The target was a DinB-like domain-containing protein from Actinomycetes. Its site combined a helical surface with flanking loops.

Target sequence: MSTSYKDLLVESFDRINDELPEQLSNLIGEQLLWRPTADANSIGWLVWHIARCEDAQMAALTGTDEVYSNGWQEKLDLPYDKADIGYGHSSEQVDAFDVMDSQVLLDYYAAVYKQTKQILDGLSEEDLGKVIPNDPYEATVGVRIVSILNDITQHFGQIAYVRGMQAA

Starting binder, a 68-residue minibinder: GISPSILRVLEKYIEAIFGNPKIVSKMSDELKERTRRLLLKIAKESKTEEEAEKNFYMLKRFLILGLQ

The binder's fourth helix lay across the site, its third met the target loop bearing P136 and Y137, and its second reached the loop bearing Y87 and G88. All structures were predicted, and each swap's effect was judged from the model's rating of the interface, without measurement.

The first step combined R61N and L65G in the fourth helix and was superior by the score, becoming the running best. Arginine had formed a salt bridge with target E66 but sat near the like-charged R52, while leucine had pressed against target C53, Q57 and I85. Both replacements made only light contact. Relief of repulsion or crowding may have helped, though the two could not be separated.

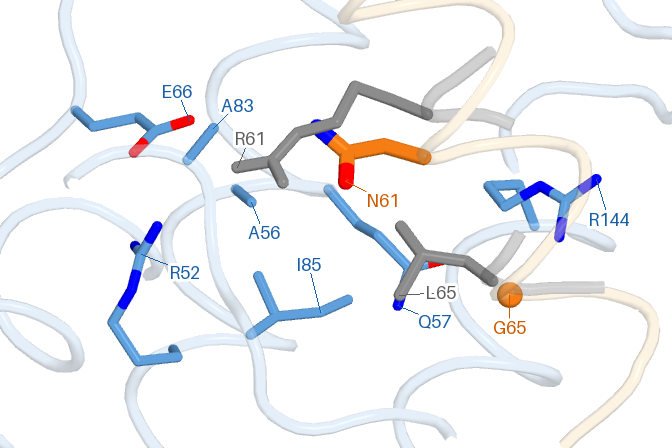
R61N and L65G near target R52, Q57, E66 and I85, with old side chains gray, new ones orange and target residues blue. Each close-up shows one of several predicted models, with close polar atoms joined by dashes; a bond that most other predictions lack is treated as absent in the text.

K22Y, in the second helix, left the score essentially level and was not kept. Lysine had hydrogen-bonded to the backbone of target G88 and H89, whereas tyrosine rested against Y87 and G88, perhaps an even trade.

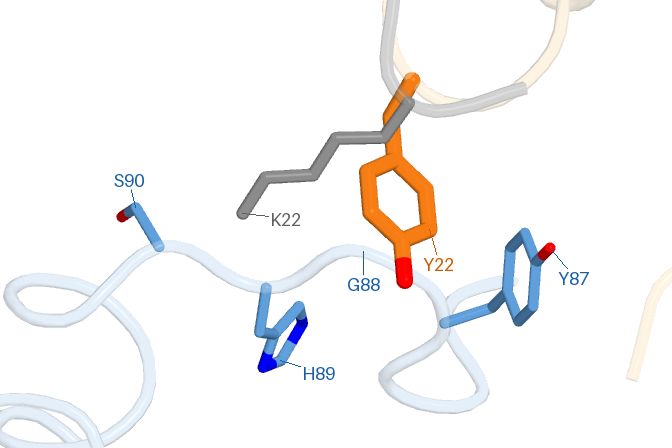
K22Y beside target Y87, G88 and H89.

Pairing K22L with Q68E, at the binder's C-terminus, made no appreciable difference in silico. Leucine touched target G88 without hydrogen bonding. Glutamate exchanged glutamine's bond to target D151 for bonds to H49 and H155, a gain possibly offset by repulsion from D151.

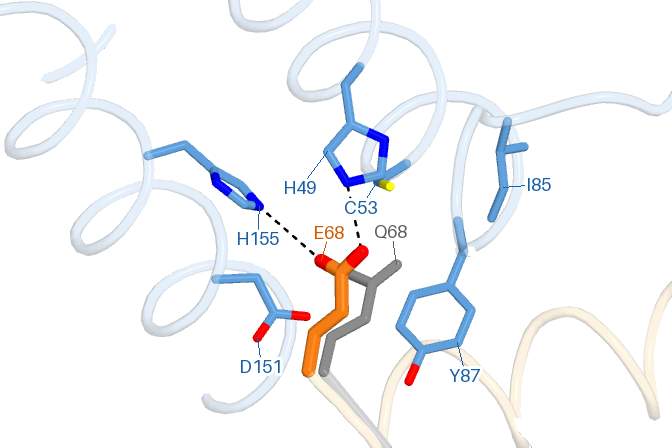
Q68E among target H49, D151 and H155.

L63W, in the fourth helix, underperformed in silico. Leucine had nestled against target P136 and Y137, with a backbone hydrogen bond to Y137. Tryptophan left Y137 for target L61, I132, D135 and R144, and the binder shifted, suggesting that the indole did not fit leucine's place.

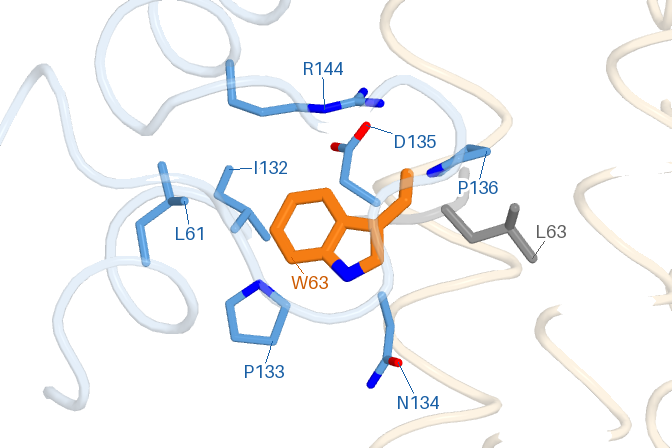
L63W with target L61, I132, P136 and R144.

A step combining L31K and L38F in the third helix was far less likely to bind, by the model. Both residues retained their target partners, and phenylalanine added D135, but binder L63 lost its packing against Y137. Charge or extra bulk may have disturbed the fit around this loop.

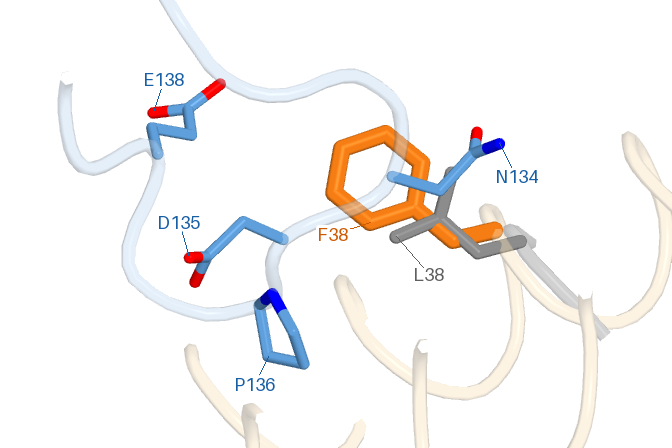
L38F against target N134, D135 and P136.

R34E in the third helix, with L67I in the fourth, was expected to hurt. Isoleucine preserved leucine's contacts with target Y87 and Y137. Glutamate lost arginine's hydrogen bond to the target P136 backbone and approached the acidic E138, a plausible cost that was not tested alone.

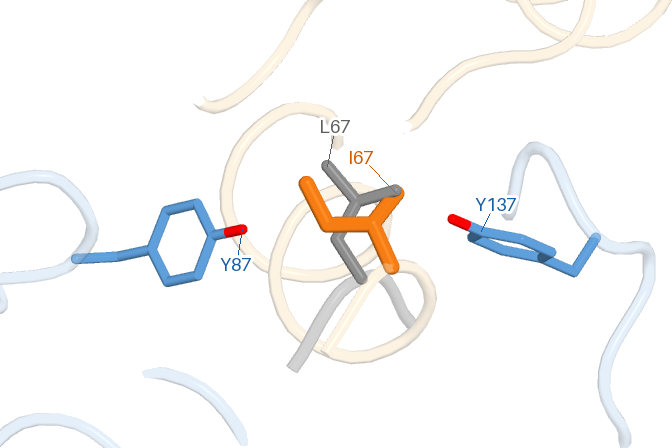
L67I with target Y87 and Y137.

The fourth-helix swaps M58Q and L59A scored about the same as the running best and were dropped. Glutamine stayed against target A60 and bonded to N134, while alanine only grazed P136, which leucine had covered. Binder N55 also gained a hydrogen bond as R34, K41 and K54 lost theirs, so the changes may have balanced.

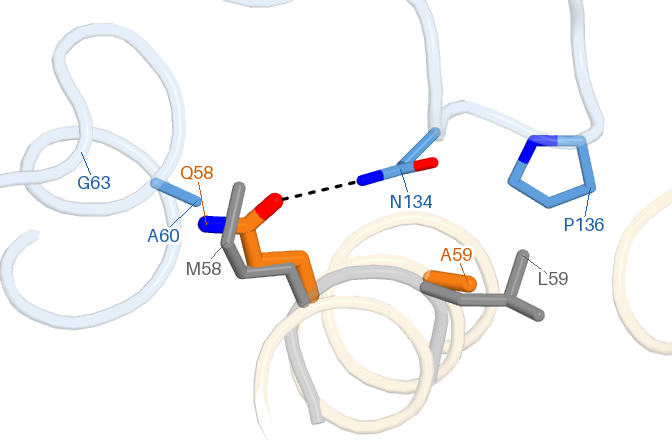
M58Q and L59A near target A60, N134 and P136.

K22F with G65L was markedly inferior by the score. Phenylalanine replaced lysine's hydrogen bonds with packing against target Y87 and G88. Leucine pushed in among target Q57, R144, S147 and I148, where glycine had made little contact, and binder F62, L63 and L67 each lost a packing partner. The added side chain may have propped the helix away from the surface.

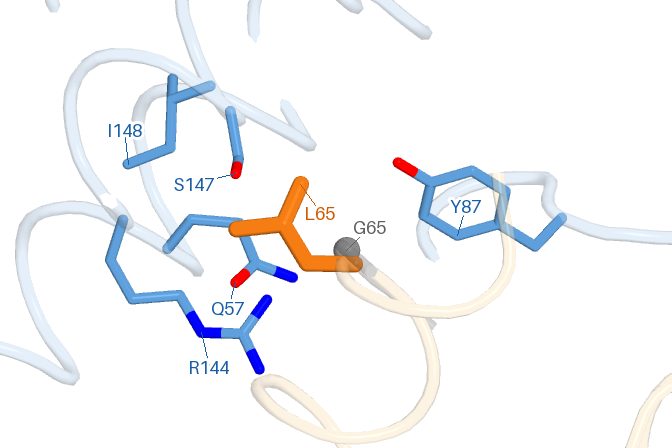
G65L among target Q57, R144, S147 and I148.

With G66Y, in the fourth helix, the design was less likely to bind, by the model. Glycine had merely brushed target Y137 and R144, whereas tyrosine hydrogen-bonded to D135 and R144 and lay along the loop. Binder F62 and L63 both lost contacts, so the ring probably gained its place at their expense.

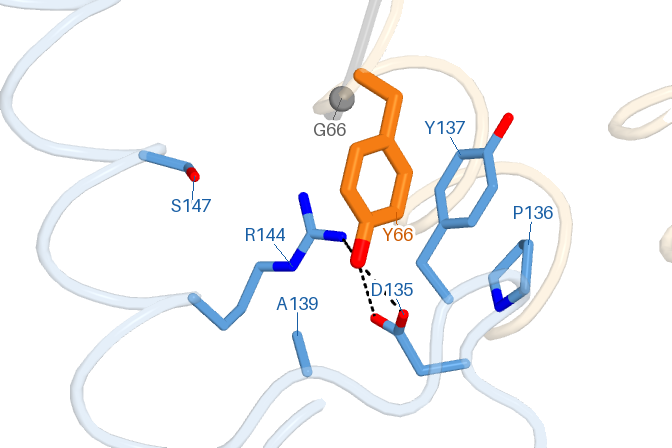
G66Y against target D135, P136, Y137 and R144.

K22F alone was neutral in silico, its ring again meeting target Y87 and G88 in place of lysine's hydrogen bonds. This pointed to G65L as the source of the earlier pair's large loss.

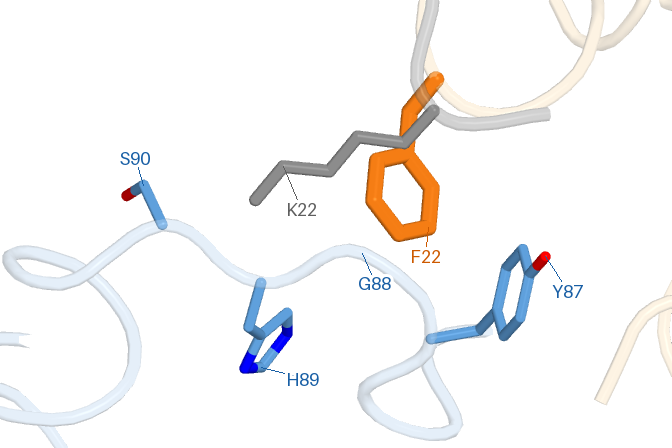
K22F beside target Y87, G88 and H89.

Together, L59E and L63F were expected to hurt severely. Glutamate largely withdrew from target P136, and phenylalanine kept P136 but lost both packing and the backbone bond to Y137. A carboxylate is a poor partner for a proline ring, although either swap could have been responsible.

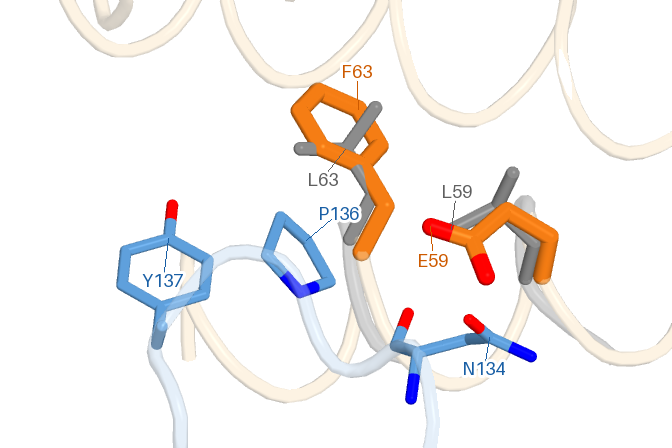
L59E and L63F near target N134, P136 and Y137.

L31A with Q68T was inferior by the score. The shorter alanine touched target Y137 but no longer P136. Threonine gave up glutamine's contact with target Y87 and bond to D151, bonding instead to S147 and N150, while binder F62 lost R144. Reduced packing at either position could have explained the decline.

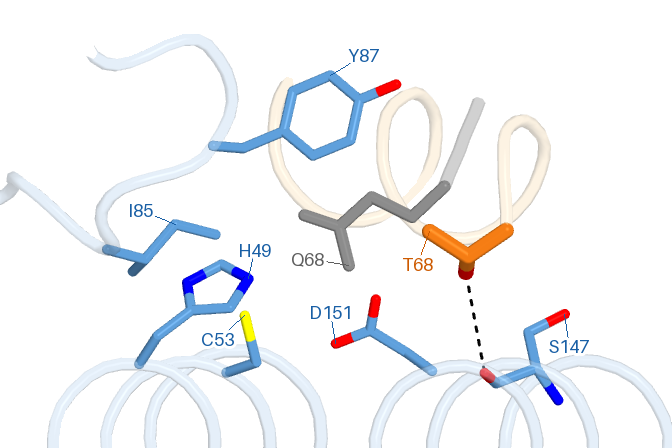
Q68T near target Y87, S147 and D151.

The conservative swap L63I underperformed in silico. Its backbone still bonded to target Y137, but the side chain no longer packed against P136 or Y137, and binder L67 lost its own bond to Y137. Isoleucine branches closer to the backbone than leucine, so shape evidently mattered as well as hydrophobicity.

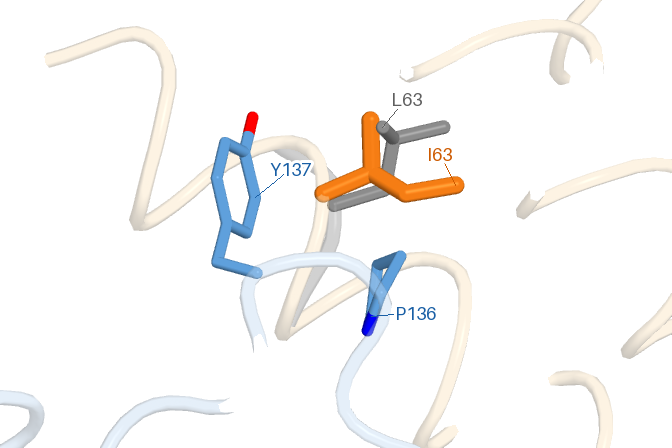
L63I beside target P136 and Y137.

L31K and I42T, both in the third helix, were far inferior by the score. Lysine retained target Y137 but lost P136, threonine lost isoleucine's contact with N134, and binder L59 also left P136. Both steps containing L31K had fared very poorly, suggesting that charge was unwelcome there, though neither isolated it.

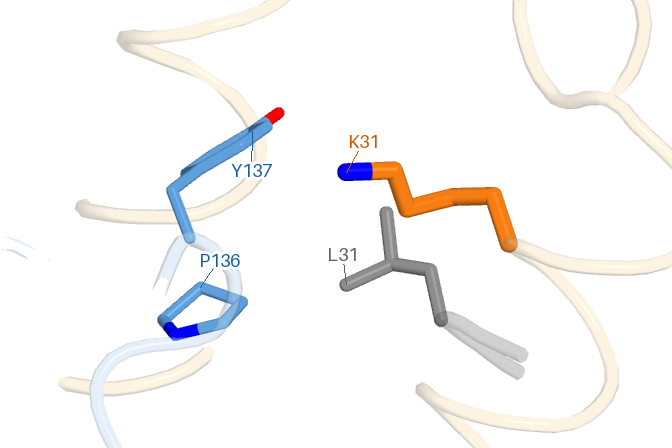
L31K beside target P136 and Y137.

Combining N61Q with L63K made binding much less likely, by the model. Glutamine settled against target I85, which asparagine had only skimmed. Lysine touched P136 but abandoned Y137, making it the likelier cause, since every replacement of L63 had lost packing against that ring.

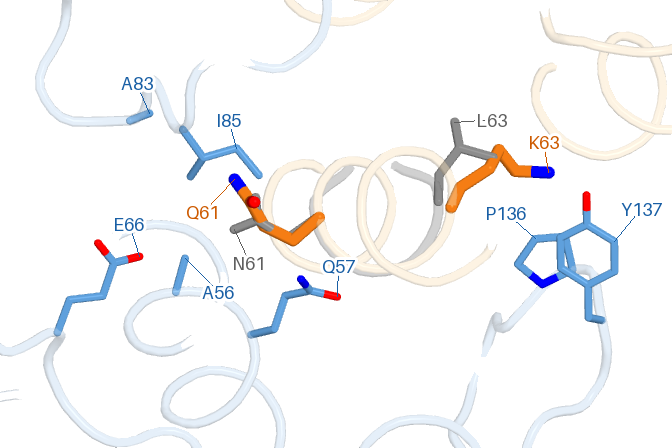
N61Q and L63K with target I85, P136 and Y137.

M58D outperformed the running best in silico and replaced it. Aspartate lay against target A60 as methionine had, while binder F62 gained contact with target Q57 and binder K54 lost a hydrogen bond to the target G63 backbone. The shorter side chain may have let F62 settle, but the contacts did not clearly explain the gain.

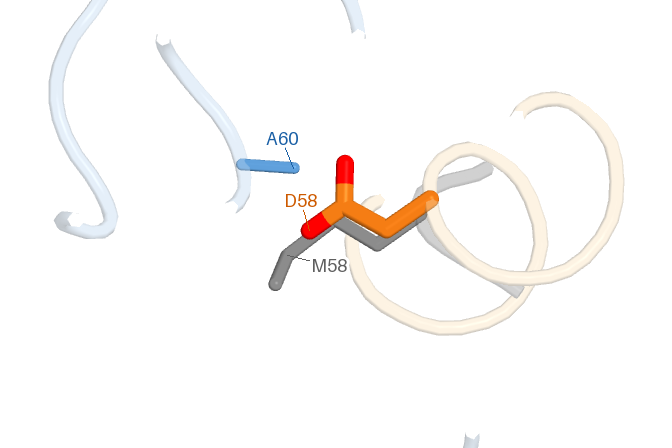
M58D beside target A60.

On this new background, K22S was expected neither to help nor to hurt and was not kept. A backbone hydrogen bond to target Y87 replaced lysine's contacts with G88 and H89, further suggesting that the position was permissive.

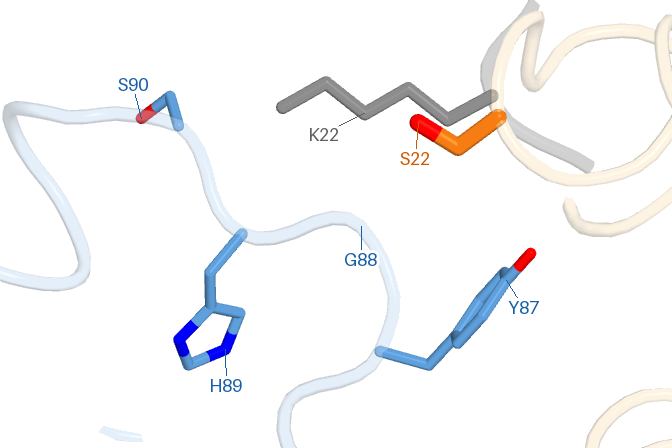
K22S near target Y87, G88 and H89.

Q68D also left the score about unchanged and was set aside. The shorter aspartate lost glutamine's hydrogen bonds to target H49 and D151 and only grazed Y87 and Q154, implying that those terminal bonds contributed little.

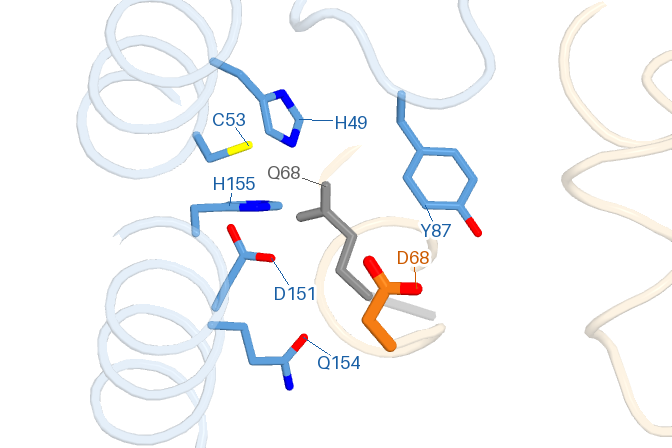
Q68D near target H49, Y87, D151 and Q154.

The best design overall carried M58D, R61N and L65G. It was far superior to the start by the score, and its interface was predicted with confidence.

Final sequence: GISPSILRVLEKYIEAIFGNPKIVSKMSDELKERTRRLLLKIAKESKTEEEAEKNFYDLKNFLIGGLQ

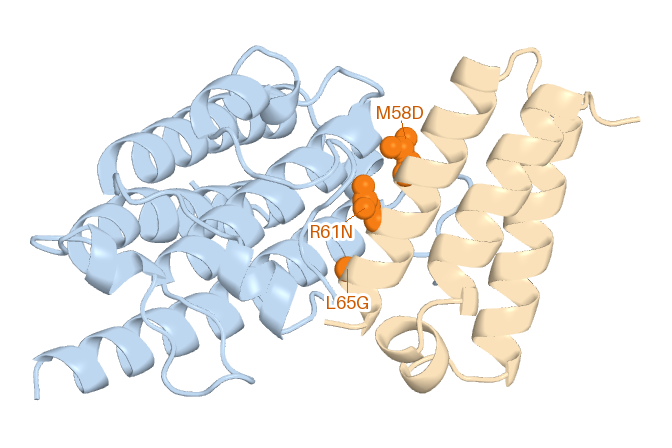
The final complex, with the target pale blue, the binder pale orange and side chains differing from the start shown as orange spheres.

For this target, the predictions favored a closely seated fourth helix with hydrophobic anchors. Binder F62 lay among target Q57, A60, L61, I132, D135 and R144, while I64 and L67 met Y87, although these assignments rested mainly on contacts. The clearest preference was for leucine at binder position 63, against target P136 and Y137, where neither isoleucine nor tryptophan could substitute. Glycine was favored at binder positions 65 and 66, aspartate at 58 and, less certainly, asparagine at 61. Paired swaps tentatively supported keeping binder L31, L38 and R34 against the P136 loop. Position 22 accepted varied side chains, and 68 tolerated acidic ones. The predictions argued against bulk at 65 or 66, even when it added contacts, and more tentatively against charge at 31, 59 or 63 and an acidic residue near target E138.